Student: How does a small protein grip a site that mixes the backbone of a strand edge with a helical face of aromatic, polar and charged side chains? That is the problem posed by this putative quinol monooxygenase from an uncultured Oscillibacter species.

The target sequence is: MIILHVSYTLKDPRQRSFFCAALAEEGVLSATRREEGCREYRLFFPADREEEAFLLEIWDDPVSMAAHKATKQFYRLQELKTGYVLATAVKKYELPGIAH

The starting minibinder is: SEKEDEKEAKKILKKIKKLIKKFLSSSGISSSEKYGWLMLSFPIKSKKTLKILRKKLIENGIKFDLVQYDDDDDDDDVDVELIVIVKKKLKKR

A model of the two together, with the target as the first chain:
């Protein structure tokens, strides 16, 4: 099981709202959630960082993640990021064989 | 028009490989092209050099997304993904 903590830095809270709304409206979020091996794909607004957005991703395995990076919704996300996002940082956690 | 995309992507890839060469911590660059995008994955020497790389890409007129991956607290090498638009075909989407 792979967990990604994705932090986006945006110019201001308005650009954060536009970016996140665009992802929802264009079906990037819903299409990604329907991918095989996607357990979680959810955006959050940090309560204390108004110019940041947080994306929680949970994937079954590295194969599922590799397949995700070949999808059209993944490349549409990258396109939207070029217009809105100043920086992206990812923390990756691997949890082999832990059941919940 | 796929032939024009392939030629332009190859030219951009060669330019980017030259630009990033000084920043690489190893020779392991992977690249792929899909949907008018070029994606490269490679390790860089430190987070400090990431700002310099970003500045160099901007100075060369490259439209990109650059993702930094933090694996451990040791911070020796940083894995990055660099995603670049094939410029001449943006209007035909």
């Amino acid at each position: 099981m792979i967990i990604l903590h994705v932090s986006y830095t945006l110019k201001d809270p308005r650009q954060r709202s536009f970016f996140c709304a665009a992802l929802a409206e264009e079906g990037v979020l819903s299409a990604t959630r329907r991918e095989e091996g996607c357990r979680e794909y959810r955006l959050f607004f940090p309560a204390d960082r108004e110019e940041e957005a947080f994306l929680l991703e949970i994937w079954d395995d590295p194969v599922s993640m590799a397949a995700h990076k070949a999808t059209k919704q993944f490349y549409r996300l990258q396109e939207l990021k070029t217009g809105y996002v100043l920086a992206t940082a990812v923390k990756k956690y691997e949890l082999p064989g832990i059941a919940h | 028009s796929e032939k024009e995309d392939e030629k332009e992507a190859k030219k951009i890839l060669k330019k980017i490989k030259k630009l990033i060469k000084k920043f690489l911590s190893s020779s392991g660059i992977s690249s792929s092209e899909k949907y008018g995008w070029l994606m490269l994955s490679f390790p860089i020497k430190s987070k400090k050099t990431l700002k310099i790389l970003r500045k160099k890409l901007i100075e060369n007129g490259i439209k990109f997304d650059l993702v930094q991956y933090d694996d451990d607290d040791d911070d020796d090498d940083v894995d990055v993904e660099l995603i670049v638009i094939v410029k001449k075909k943006l209007k035909k989407r």

Tutor: All the structures and outcomes here are computed, and none has been tested experimentally. The binder's third strand lies alongside a target strand, with binder Q68 and D70 making backbone hydrogen bonds to the stretch from target T88 to V90. Binder K34, Y35, W37, M39 and I83 cover the helical face. Binder D65 forms a salt bridge with target K81, and binder E81 with target K69. This design is our baseline, and any variant that improves on the baseline replaces it.

Student: What happens when the binder takes Y35G and Y69R?

Tutor: Predicted binding is much weaker. In the baseline, binder Y35 reaches from a loop to target K72 and Y75, while binder Y69 hydrogen-bonds to target K69 and rests against V90. The variant cannot be placed reliably, so its contacts are unknown. Glycine removes a ring, and arginine may repel target K69, but either mutation could be responsible.

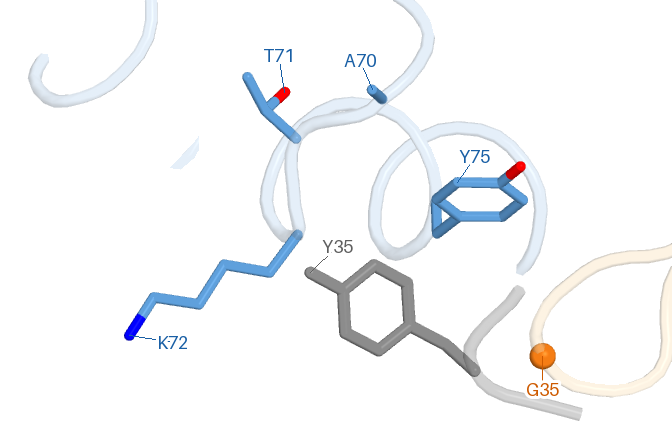
Binder Y35G is shown with target A70, K72 and Y75, with the old side chain gray, the new one orange and target residues blue. These views use one predicted model apiece and draw its polar contacts as dashes; the text follows the consensus of the predictions, so the two can differ.

Student: What about F64M with D70K?

Tutor: Predicted affinity falls. Both sit in the third strand, where binder F64 only grazes target T82 and binder D70 pairs with the backbone of target V90. No dependable arrangement emerges for the variant. Lysine could make the same backbone bond, so the old contacts do not explain the loss.

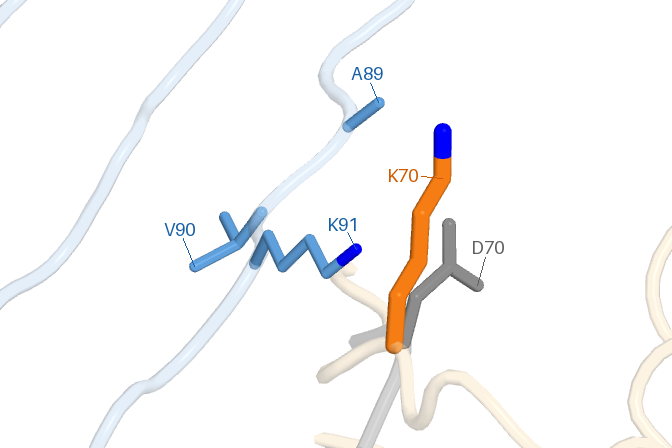
Binder D70K is shown with target A89, V90 and K91.

Student: And K34L with E81L?

Tutor: This is expected to be a much weaker binder. Binder K34, in the first strand, lies against target A70 and Y75, and binder E81, in the fourth, pairs with the charge of target K69. Leucine cannot form that salt bridge, which may matter, although the variant's placement is uncertain and the mutations come together.

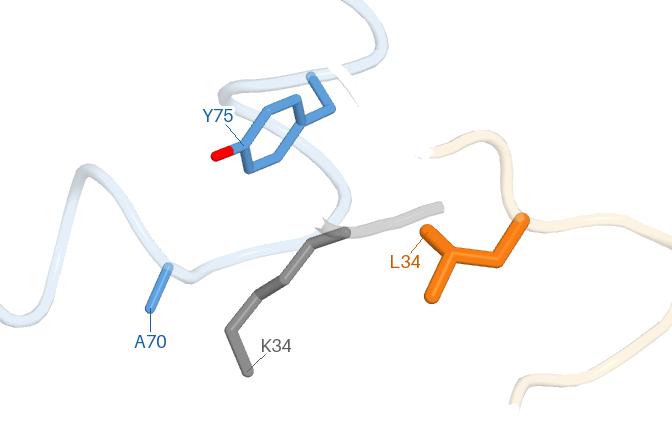
Binder K34L, overlaid on the baseline's pose, is shown with target A70 and Y75.

Student: How do L66I and D70Q fare?

Tutor: Predicted binding is weaker. Binder L66, in the third strand, only brushes target T88, and binder D70 holds target V90 through its backbone. With no trustworthy model of the new complex, the cause remains unclear.

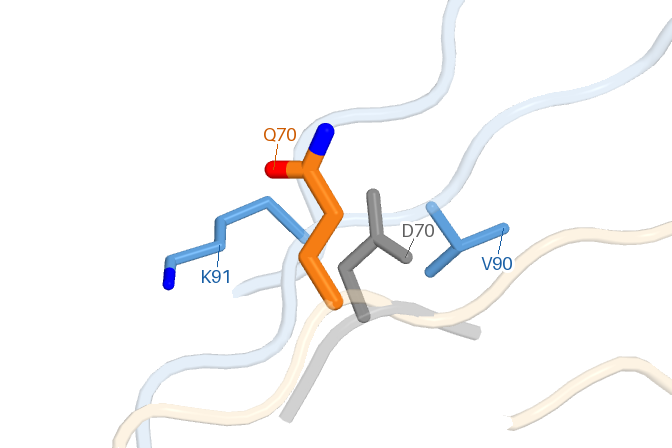
Binder D70Q is shown with target V90 and K91.

Student: What do F64Q and L66Q do?

Tutor: Predicted affinity falls sharply. The original side chains hardly reach target T82 and T88, yet the variant has no well-defined position on the target. Side chains alternate faces along a strand, so these hydrophobic residues may support the binder's own core, a job that glutamine would do poorly.

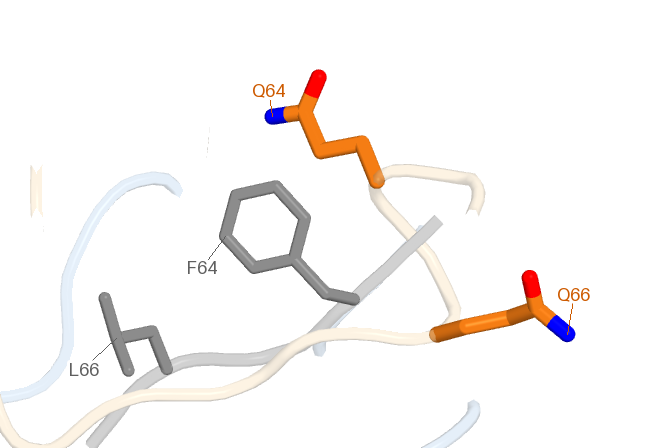
Binder F64Q and L66Q are shown, with no target residue near enough to draw.

Student: Suppose the mutations are L66F and Y69F?

Tutor: The variant is expected to be a weaker binder. Phenylalanine lacks the hydroxyl with which binder Y69 can bond to target K69, and it adds bulk at binder position 66, which scarcely meets the target. Either could contribute, but the new contacts are too uncertain to read.

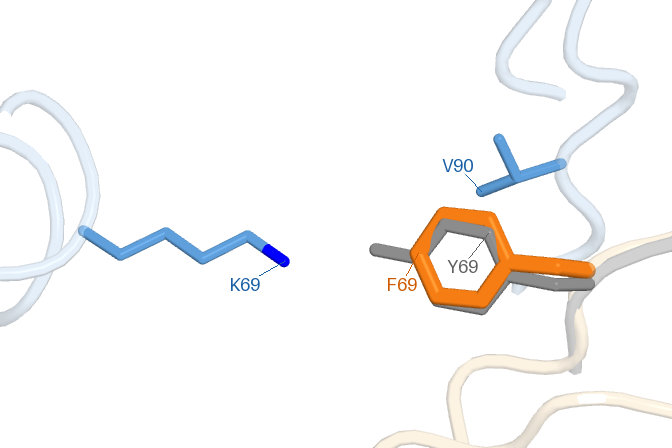
Binder Y69F is shown with target K69 and V90.

Student: What comes of Y69K with D70E?

Tutor: Predicted binding is far weaker, with no reliable bound arrangement. Glutamate keeps the charge of binder D70, whereas lysine removes the ring lying on target V90 and could bring positive charge near target K69. That echoes the arginine variant, although neither isolates the effect.

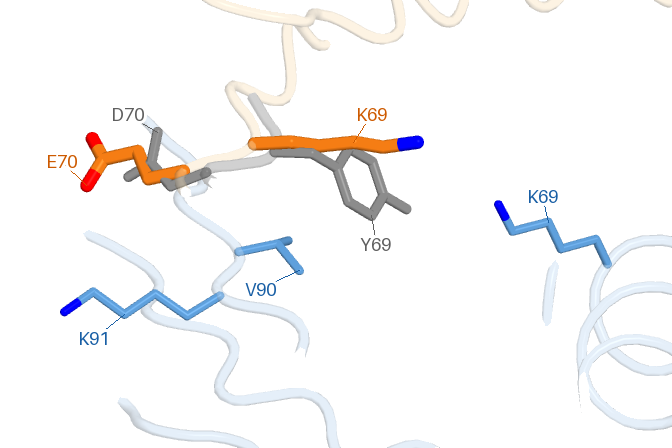
Binder D70E and Y69K are shown with target K69, V90 and K91.

Student: And F64L with D70H?

Tutor: Predicted affinity drops steeply. Leucine stays hydrophobic where binder F64 skims target T82, and histidine could in principle keep the backbone bond to target V90. The variant has no convincing placement, and the contacts offer no explanation.

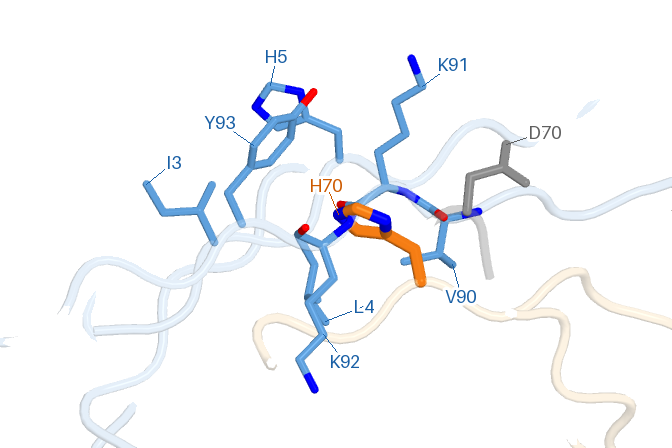
Binder D70H, overlaid on the baseline's pose, is shown with target I3 to H5 and V90 to Y93.

Student: What about R54Q and E81Q?

Tutor: A much weaker binder is expected. Binder R54, in the second helix, hydrogen-bonds to the backbone of target L86, and binder E81 makes the salt bridge to target K69. Glutamine is shorter than arginine and neutral, so both interactions may suffer, though the new geometry is unresolved.

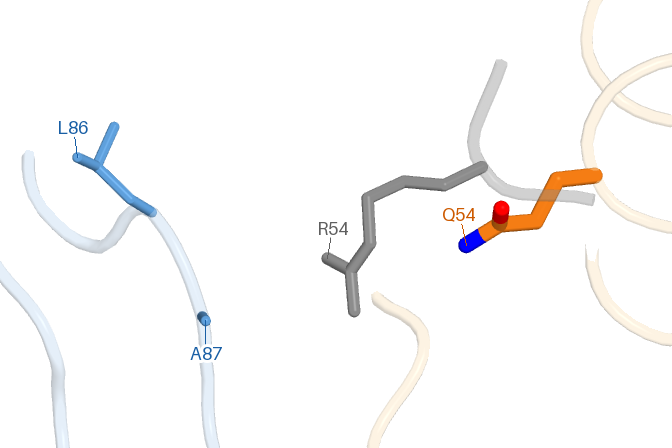
Binder R54Q is shown with target L86 and A87.

Student: How does W37F with Y69D compare?

Tutor: Predicted binding is weaker. In the second strand, binder F37 covers target Y75, Q78, E79 and T82, as the tryptophan does. Binder D69 trades the tyrosine's contacts with target K69 and V90 for a salt bridge to target K92, but sits near the like charge of target E94.

Elsewhere, binder D70, E81 and I85 gain packing, while binder R54 loses its bond to target L86, and binder D65 and V67 stop packing against target K81 and T88. The losses and repulsion plausibly outweigh the gains.

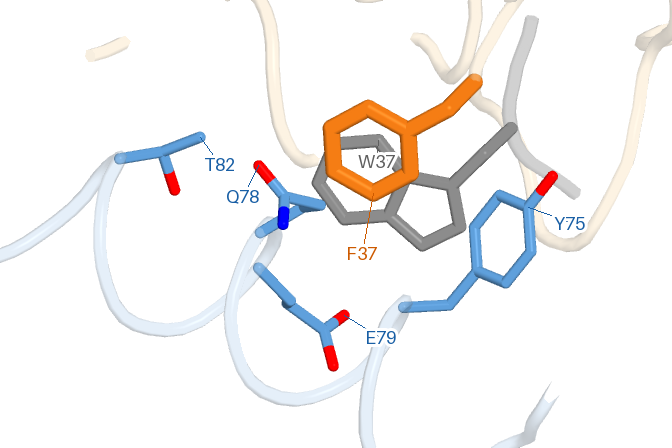
Binder W37F is shown with target Y75, Q78, E79 and T82.

Student: What happens with D65N and Q68K?

Tutor: Predicted affinity rises greatly, and this variant becomes the baseline. Both mutations are in the third strand. Binder N65 gives up the salt bridge to target K81 but still lies against it, and now hydrogen-bonds to the backbone and side chain of target Q78. An amide can donate a hydrogen bond to a carbonyl, which a charged aspartate cannot, so it may suit this spot better.

Binder K68 keeps the glutamine's backbone bonds to target T88 and V90 and its contact with A89. The visible change is at binder position 65, but the gain belongs to the pair.

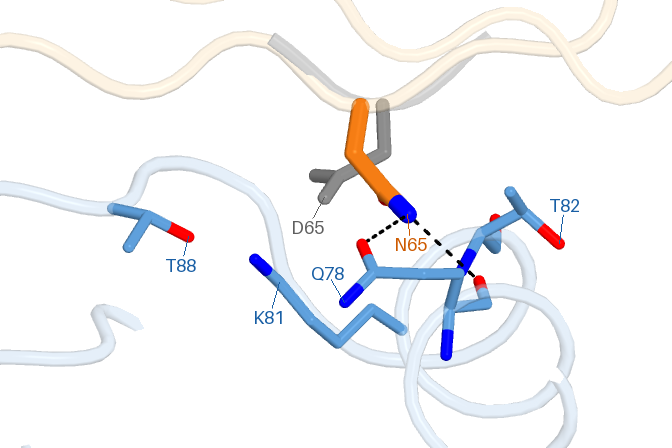
Binder D65N is shown with target Q78, K81, T82 and T88.

Student: From that baseline, what do G36I and K68Q do?

Tutor: Predicted binding weakens. Binder I36 reaches target Y75 from a loop where glycine has no steady contact. Binder Q68 keeps the backbone pairing but loses contact with target A89. Lysine may be preferable, or the loop may need glycine's flexibility, and this variant cannot separate the two.

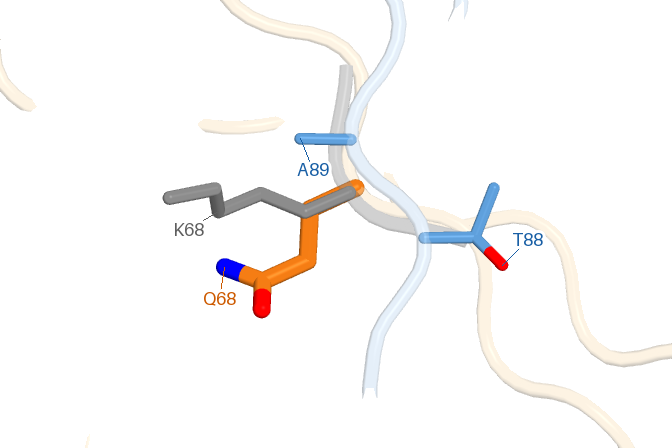
Binder K68Q is shown with target T88 and A89.

Student: And K3E with W37Y?

Tutor: This is expected to be a stronger binder, and both mutations carry forward. Binder position 3, in the first helix, has no steady target contact before or after. In the outgoing baseline, binder W37 rests only on target Y75. Tyrosine lies against target F74 and Y75 and hydrogen-bonds to the backbone of target K69. A ring tipped with a hydroxyl seems to suit aromatic neighbors beside an accessible backbone, though K3E may contribute indirectly.

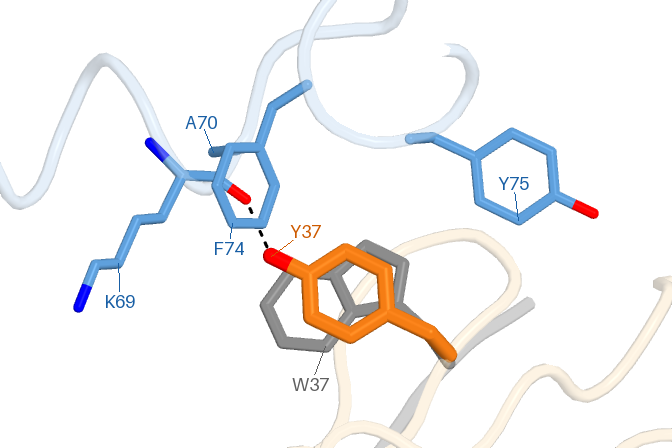
Binder W37Y is shown with target K69, A70, F74 and Y75.

Student: What is the effect of M39Q and I85S?

Tutor: Predicted affinity falls a long way. Binder M39, in the second strand, covers target K69 and F74, while binder I85, in the fourth, covers target Y75 and Q78. In the variant the binder shifts, its Q39 meeting target Y75 and Q78 and its S85 meeting target E79.

Binder S32 and K34 gain contacts with target Y75, but binder Y37 loses its bond to target K69 and its contact with F74, and binder K63 leaves target T82. The hydrophobic pair probably helps seat the sheet on the helical face.

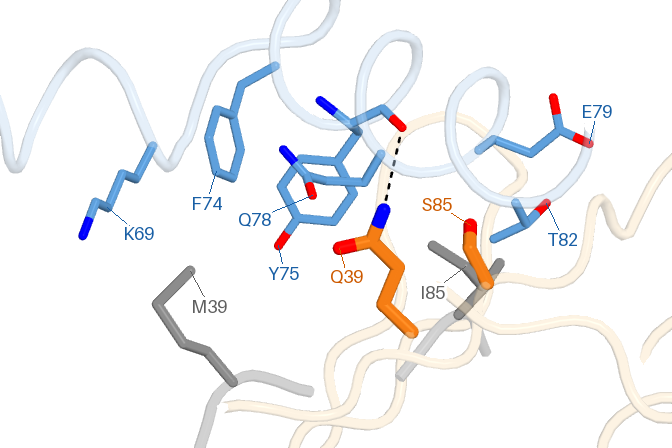
Binder I85S and M39Q are shown with target K69, F74, Y75, Q78, E79 and T82.

Student: How about F64N with K87R?

Tutor: Predicted binding is weaker. Binder N64 grazes target T82, as phenylalanine does. In a loop, binder K87 only brushes target Y75 and E79, whereas arginine there makes a backbone hydrogen bond to target Y75. Binder Y35 and I85 gain contacts with target A70 and E79, and binder D70 stops packing against target K91. These changes do not clearly explain the decline, which may instead reflect poorer packing within the binder.

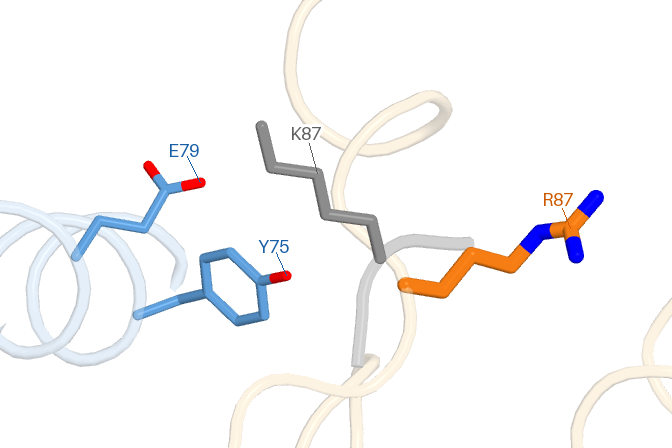
Binder K87R is shown with target Y75 and E79.

Student: What do L66R and D71E give?

Tutor: The variant is expected to be a far weaker binder. Binder L66 has only glancing contact with target T88, binder D71 sits in a loop with no steady contact, and the new complex is uncertain. Arginine might disrupt the binder's hydrophobic packing, but the contacts cannot settle that.

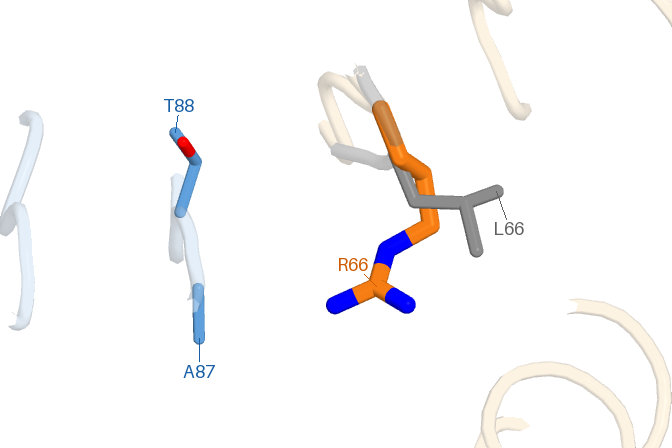
Binder L66R is shown with target A87 and T88.

Student: Which design is best overall?

Tutor: It is the one carrying K3E, W37Y, D65N and Q68K. Its predicted binding is much stronger than the starting design's, and its interface is modelled with confidence.

Its sequence is: SEEEDEKEAKKILKKIKKLIKKFLSSSGISSSEKYGYLMLSFPIKSKKTLKILRKKLIENGIKFNLVKYDDDDDDDDVDVELIVIVKKKLKKR

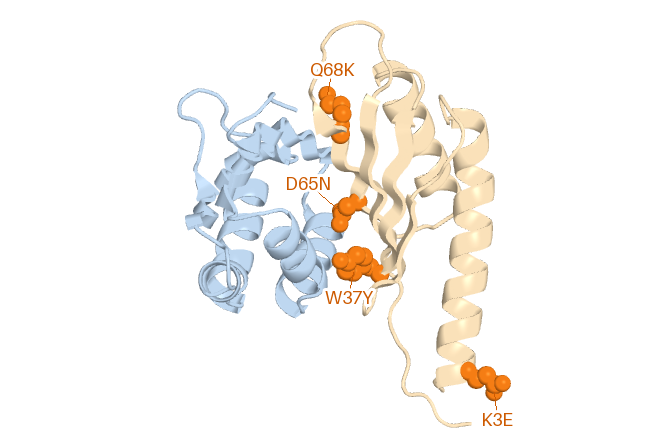
The final complex is shown with the target pale blue, the binder pale orange and the side chains that differ from the start as orange spheres.

Student: So what does this target want from a binder?

Tutor: The predictions favor a strand paired with target T88 and V90, here through the backbones of binder K68 and D70, with binder V67 and Y69 packing alongside. On the helical face, they favor hydrophobic side chains at binder positions 39, 83 and 85 against target F74, Y75 and Q78, and a tyrosine at binder position 37 that both packs and hydrogen-bonds.

The favored polar groups often reach target backbone, with the amide of binder N65 bonding to target Q78 and T82 and binder R54 to target L86. An acid at binder position 81 complements target K69.

Since every variant carries paired mutations, cautions about single positions are inferences. The predictions argue against neutralizing binder E81, putting charge at binder position 69, or making binder positions 39 and 85 polar. They also favor keeping binder F64, L66 and D70, since even variants with conservative replacements there have lower predicted affinity.